Side-chain choices for a nanobody against a Streptomyces STAS domain

A helical leucine stands out at this site on a STAS domain-containing protein from Streptomyces. Its side chain lies against two tyrosines of the starting binder, a 119-residue nanobody, and its backbone forms a hydrogen bond with one of them. Around it lies a largely nonpolar patch bordered by arginines and a glutamate. All structures and binding changes described here come from computational prediction, not from laboratory measurement.

The target sequence is: METTEPHVLRLPPSVGPADLPRLRTELTALMGRAGPGLPLVCDAADLARPTLAAVDALARLRLTAGRHGRTLVVSGAPPELRALLALTGLTALLGGPPPDTGPTP

The starting nanobody is: QVQLQESGGGLVQAGGSLRLSCAASGFTFSEGSYGWYRQAPGKEREFVAAILSTGSTFYADSVKGRFTISRDNAKNTVYLQMNSLKPEDTAVYYCAAYDEVGGIDNLYWGQGTQVTVSS

Structure prediction before any mutation:
């Protein structure tokens, strides 16, 4: 039996464009239930493989959260997904230190 | 300290080819993941291609079928083979490296190499 966490959205084992409408609806509903001020979390522990489709879905979910003044982060990302998120410009989803803003001298 | 140095840029006619190189130093190359970005004047930096430590490769739709990313662990070098070049490919191309150390995700950038494609 799963524990309901008011700010966590769990990703399915694979994510593609067909999943985005449902995920956006779930995220919007989650924002209505969760207290403001804490980051919203996408739990990616079940994602089997990184794809650019999954990265695109996460990018779109981040924009949705941002339109509501909320921060979205990813938890449980497998190593390959973390690398792909960083290399596609979505390091903000990984949390932790300030986002990389470009080349450093 | 991590350093990335791009080379191989230049002026080429549309339809031509170039091979960019990115020499990496300052960390264990075989465990890193690498990418190429590009930035045209007045535009945001754009993802081009990535090659992960596992060997998996990923490409932006705009370059798929024309560009190939590869790595040579013996030479600590990442390559971007660019074929069928178009004027729209004109940009400064940046190499990027990613590694994870002690739970910290690190992203490093090169200084860039100019690619100019004339029509």
């Amino acid at each position: 039996m799963e524990t309901t966490e008011p700010h966590v959205l769990r990703l399915p084992p694979s994510v593609g464009p067909a999943d985005l409408p449902r995920l956006r609806t779930e995220l919007t509903a989650l924002m209505g239930r969760a207290g403001p001020g804490l980051p919203l979390v996408c739990d990616a522990a079940d994602l089997a493989r990184p794809t650019l489709a999954a990265v695109d879905a996460l990018a779109r979910l981040r924009l949705t959260a941002g339109r509501h003044g909320r921060t979205l982060v990813v938890s449980g990302a497998p190593p390959e997904l973390r690398a792909l998120l960083a290399l596609t410009g979505l390091t903000a989803l990984l949390g932790g230190p300030p986002p990389d803003t470009g080349p450093t001298p | 300290q991590v350093q990335l140095q791009e080379s191989g840029g230049g002026l080429v006619q549309a339809g031509g080819s170039l091979r960019l190189s990115c020499a990496a130093s300052g960390f264990t190359f075989s465990e890193g993941s690498y990418g190429w970005y590009r930035q045209a004047p007045g535009k945001e930096r754009e993802f081009v291609a990535a090659i992960l430590s596992t060997g998996s490769t990923f490409y932006a739709d705009s370059v798929k079928g024309r560009f190939t990313i590869s790595r040579d662990n013996a030479k600590n070098t990442v390559y971007l083979q660019m074929n069928s070049l178009k004027p729209e490919d004109t940009a400064v191309y940046y190499c990027a490296a990613y590694d994870e150390v002690g739970g910290i995700d690190n992203l490093y950038w090169g200084q860039g190499t100019q690619v100019t494609v004339s029509s």

Residues are numbered sequentially along each chain, not by an antibody scheme. Each variant is made from, and compared with, the best design so far, initially the starting nanobody.

Swapping in A50I+L107K is predicted to leave the nanobody a far weaker binder. Beforehand, A50 in CDR2 just brushes target L84 and L87, and L107 in CDR3 rests on target A86. The variant cannot be placed reliably on the target, so its contacts are unknown. Isoleucine may crowd the leucines, or lysine may bring an unpaired charge onto a nonpolar surface. Neither change is kept.

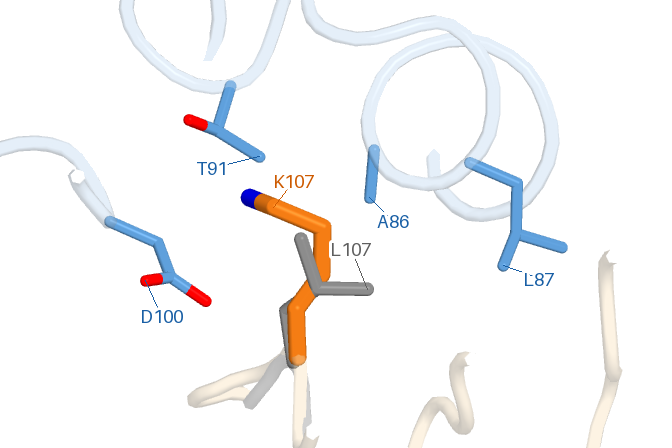
L107K laid onto the earlier pose near target A86, L87, T91 and D100, with the old side chain gray, the new one orange and target residues blue. Each close-up shows one of several predicted models, with close polar atoms joined by dashes; the description keeps to bonds found in a majority of the models.

In the F58G+Y59W variant, the modelled interaction is greatly weakened. In CDR2, F58 lies against target P50, L52 and L84, while Y59 only grazes target L52. Again no dependable pose emerges. Glycine removes the ring covering that hydrophobic cluster and loosens the backbone, which seems the likelier cause, though the bulkier tryptophan may contribute. The pair is dropped.

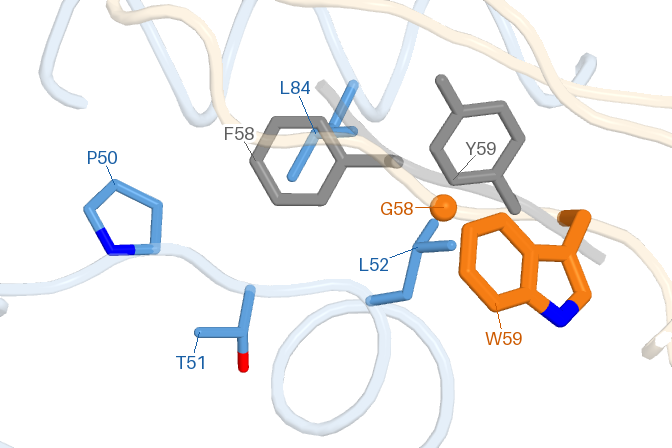
F58G+Y59W with target P50, T51, L52 and L84.

For the complex, Y98K is predicted to be an affinity-reducing change. The CDR3 tyrosine spans target R82, A83, A86 and L87. Lysine instead touches A83 and L84 and forms a salt bridge with target E80, and the pose shifts. Binder Y37 loses its backbone hydrogen bonds to target L87 and T88 and its packing against T88, while gaining a bond to the A86 backbone. Binder F47 and A50 pick up target G89 and T88, respectively. The new contacts apparently do not repay those lost, and tyrosine stays.

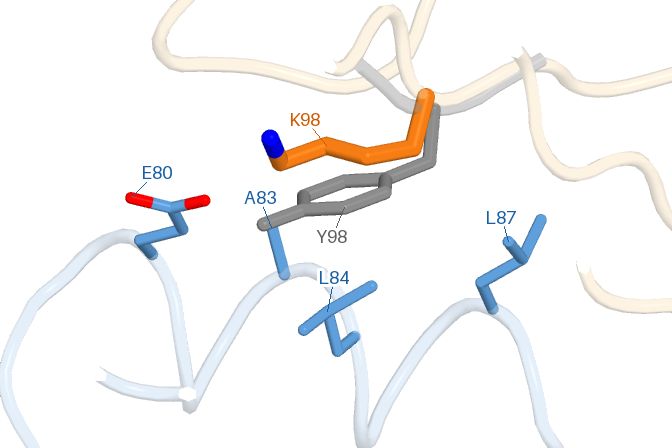
Y98K with target E80, A83, L84 and L87, the old binder laid onto the new pose.

E100D yields a binder expected to grip the target about as firmly as the best design so far. This CDR3 position makes no lasting contact with the target as either glutamate or aspartate, so shortening the side chain while keeping its charge plausibly matters little. The change is not carried forward.

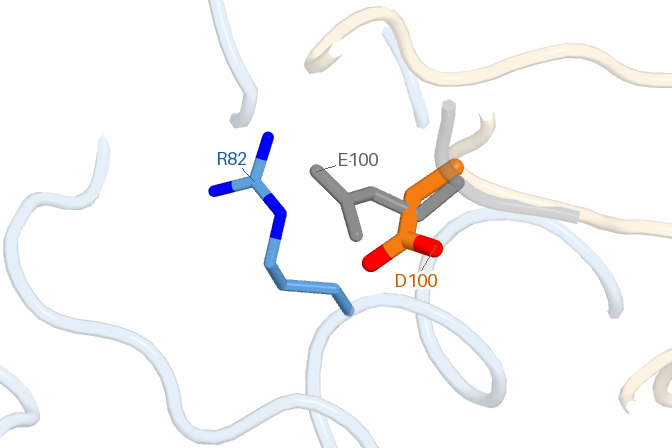
The binder's E100D with target R82.

Swapping in Y34F is predicted to make the nanobody a stronger binder. This CDR1 residue only skims target L87, before and after, so the contacts do not explain the gain. One possibility is that a ring without a hydroxyl is easier to bury near a leucine, since a buried polar group must give up its water. Y34F becomes part of the best design so far.

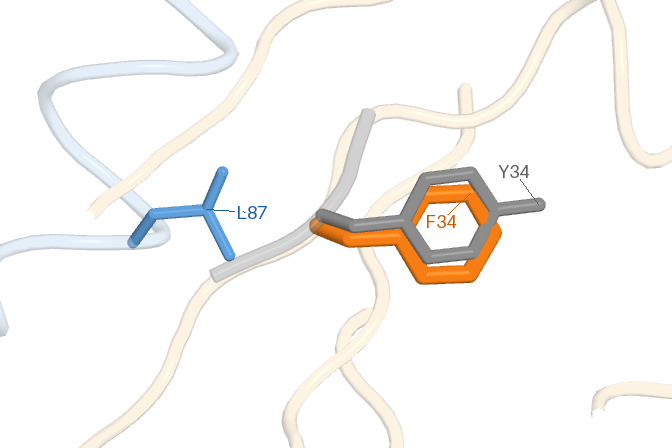
Y34F with target L87.

In the S53W+S56R variant, the computed interaction is strengthened. Of these CDR2 serines, S53 has no consistent partner and S56 hardly reaches target E80. Now W53 lies against target P79 and E80, while R56 forms a salt bridge with E80 and a hydrogen bond to the backbone of target P50. R56 also leans on target R49, bringing like charges close, and binder F47 loses touch with target L52. The added surface and polar bonds seem to outweigh those costs, although this comparison cannot divide the credit. Both changes are carried forward with Y34F.

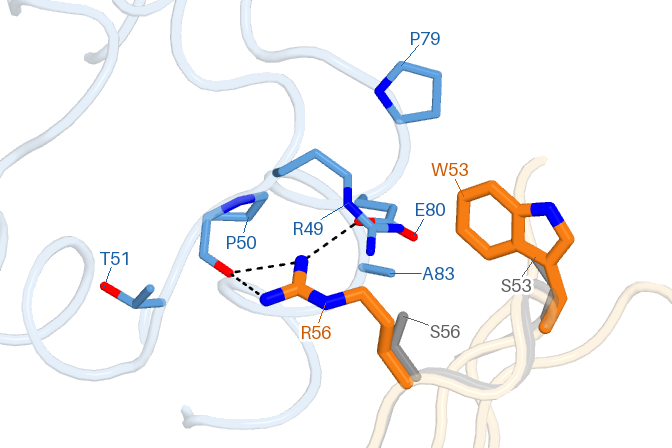
S53W+S56R with target R49, P50, P79 and E80.

For the complex, Y98M is computed to be a strongly affinity-reducing change. Methionine keeps the tyrosine's contacts with target A83 and A86 but loses R82 and L87. Hydrophobicity alone appears insufficient here, perhaps because a slim, flexible chain cannot cover the helix face as a broad ring does. Tyrosine is retained.

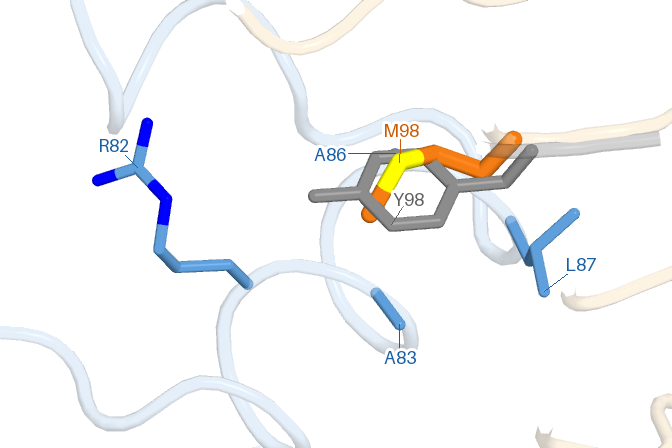
Y98M with target R82, A83, A86 and L87.

S33D+L107G yields a binder predicted to grip far less firmly. Originally, S33 in CDR1 lightly touches target A83 and L87, and binder L107 covers target A86. The variant has no trustworthy pose. Aspartate may put a charge beside nonpolar residues, and glycine removes the leucine's packing surface. Either could account for the loss, and neither is kept.

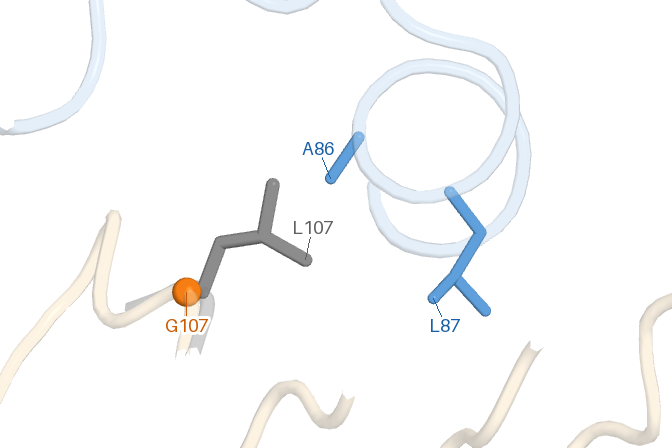
L107G laid onto the earlier pose, with target A86 and L87.

Swapping in R56W is expected to leave the nanobody a weaker binder. Tryptophan lies against target R49, P50 and E80, but makes neither arginine's salt bridge nor its backbone hydrogen bond. Binder T54 also loses its hydrogen bond and packing with target E80, although binder F47 regains target L52. Bulk seems a poor substitute for polar bonds at this charged edge, so arginine stays.

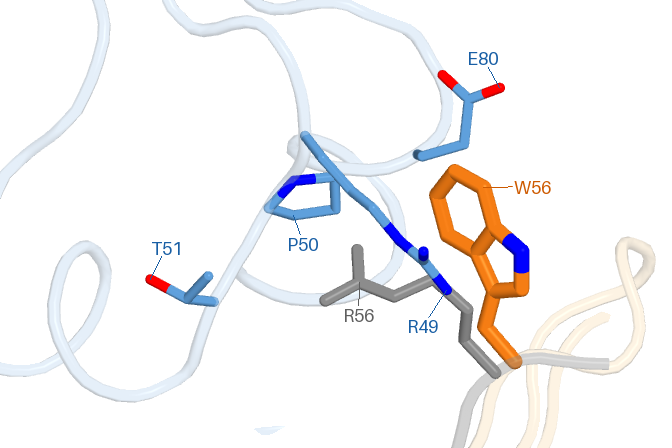
R56W with target R49, P50, T51 and E80.

In the Y98F variant, the predicted interaction is weakened. Phenylalanine still covers target A83, A86 and L87, and binder F47 recovers target L52, but the ring's contact with target R82 disappears. The hydroxyl probably supplies that extra reach, though no hydrogen bond is seen from it. The same substitution that helps at binder position 34 is thus unfavorable here, and is not kept.

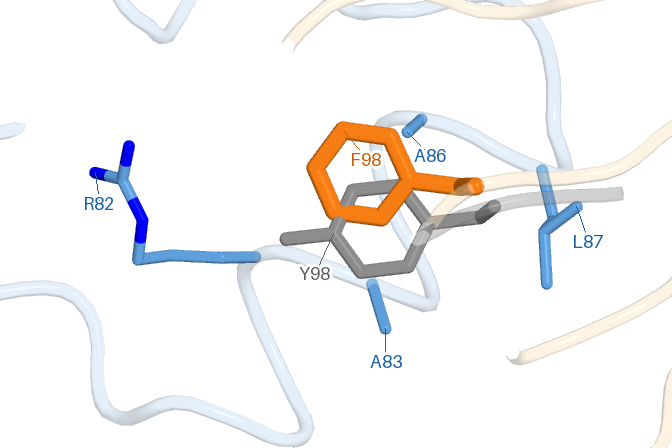
Y98F with target R82, A83, A86 and L87.

For the complex, R56S+D105E is modelled as affinity-reducing. Serine gives up arginine's contacts with target R49 and P50 and only grazes E80. In CDR3, E105 preserves the salt bridge that D105 makes with target R82. Elsewhere, binder L107 loses target A86 and binder F47 regains target L52. The missing arginine is a plausible cause, but the longer acid may also disturb CDR3. The pair is set aside.

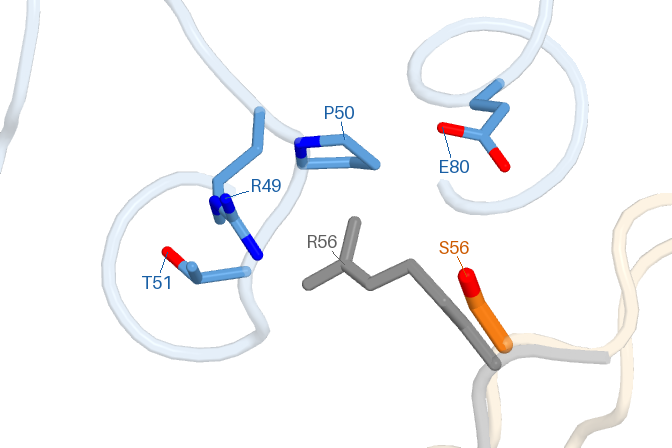
R56S with target R49, P50, T51 and E80.

F58L yields a binder expected to hold the target much less firmly. Like phenylalanine, leucine touches target L52 and L84. It even adds target T51, and binder F47 regains target L52, so the contacts do not explain the large loss. A flat aromatic ring may simply fit this cluster better than a branched chain. F58 remains.

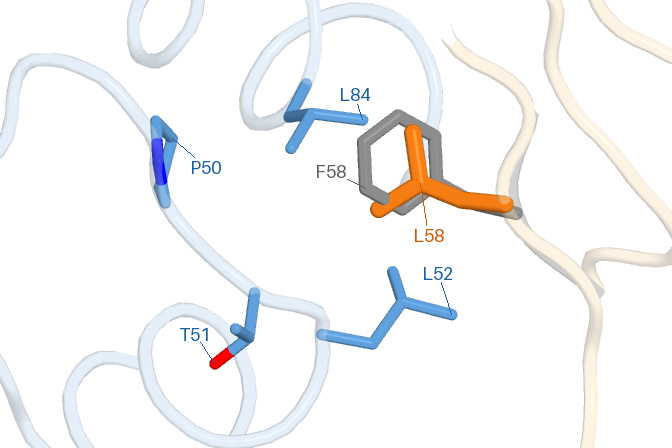
F58L with target P50, T51, L52 and L84.

Swapping in R56S+V101I is predicted to leave a weaker binder. Position 101 in CDR3 has no stable target partner with either side chain. Serine at 56 again forfeits the salt bridge to target E80 and the hydrogen bond to target P50, while binder F47 regains target L52. Two unfavorable variants now share R56S, which points toward the arginine's loss without isolating it. Neither change is adopted.

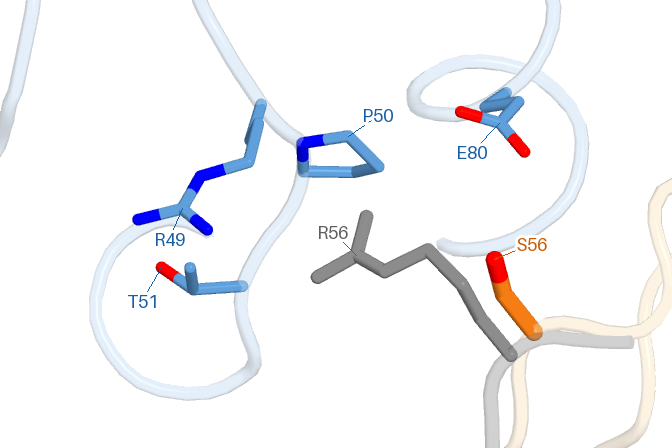
R56S, from R56S+V101I, with target R49, P50, T51 and E80.

In the G103I variant, the modelled interaction is weakened. Both residues at this CDR3 position make only glancing contact with target R82. Binder W109 actually gains a hydrogen bond to the backbone of target D100 and packing against target T101, so the contacts leave the result unexplained. The loop may need a backbone shape that glycine adopts more easily than isoleucine. Glycine stays.

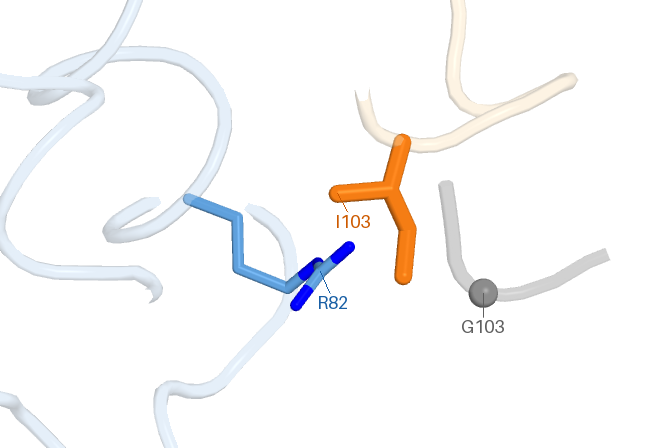
G103I with target R82, the old binder laid onto the new pose.

For the complex, R56D is predicted to reduce affinity. Aspartate loses arginine's bonds to target P50 and E80 and scarcely reaches target R49, despite their opposite charges. Binder T54 also lets go of E80, while binder F47 regains target L52. The acid is probably too short to pair with R49 and may repel E80. It is not kept.

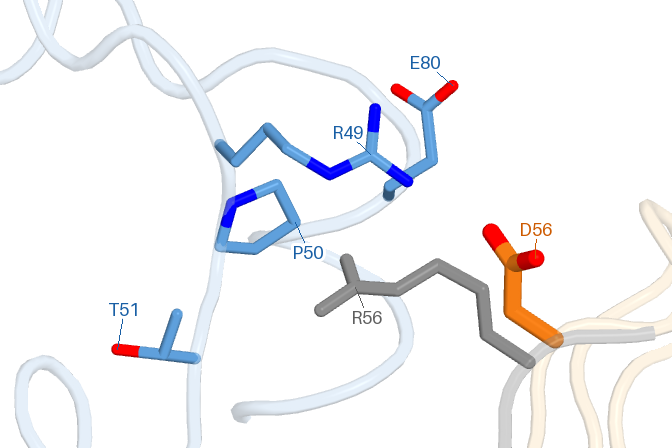
R56D with target R49, P50, T51 and E80.

A50I+R56K yields a binder computed to grip less firmly. Binder A50 rests on target L87, and isoleucine extends this to L84. Lysine keeps the salt bridge to target E80 but loses R49 and the P50 hydrogen bond. Binder F47 regains target L52, whereas binder Y37 loses its packing against target T88 and its bonds to the T88 and G89 backbone. Isoleucine may wedge the surfaces apart, or lysine may lack arginine's ability to bridge several partners. Both changes are dropped.

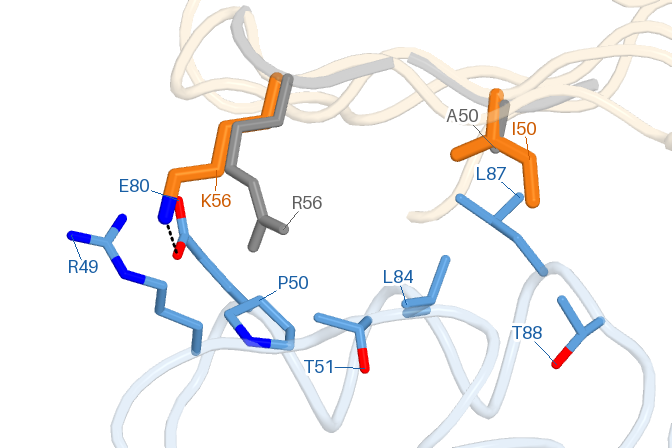
A50I+R56K with target R49, P50, E80, L84, L87 and T88.

The best design overall is Y34F+S53W+S56R, which has a confidently modelled interface and is predicted to bind far better than the starting nanobody.

Its sequence is: QVQLQESGGGLVQAGGSLRLSCAASGFTFSEGSFGWYRQAPGKEREFVAAILWTGRTFYADSVKGRFTISRDNAKNTVYLQMNSLKPEDTAVYYCAAYDEVGGIDNLYWGQGTQVTVSS

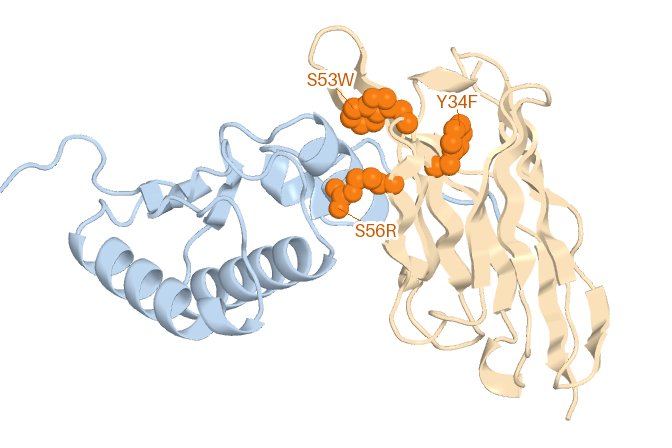
The whole final complex, with the target pale blue, the binder pale orange and the Y34F+S53W+S56R side chains as orange spheres.

The predictions favor a binder that covers the target's nonpolar patch with aromatic side chains. Tyrosine is preferred at binder position 98, spanning target R82 to L87, and phenylalanine at 58, over target L52 and L84, with phenylalanine also favored at 34. Framework Y37 and F47 lie against target L87 and T88, with Y37 bonding to the backbone, though neither is varied here. A small residue at binder position 50 and leucine at 107 look worth keeping, on the evidence of paired changes only.

At the charged border, the predictions favor surrounding target E80 with binder L52, W53, T54 and R56. Arginine is the best residue tried at 56, while W53 is supported only in its company. An acid at binder position 105 pairs with target R82, and glycine is preferred to isoleucine at 103. The changes to avoid are removing the rings at binder positions 58 and 98, dropping the hydroxyl at 98, putting an acid or a merely bulky residue at 56, and gaining local contacts at the expense of the hydrogen bonds made by Y37.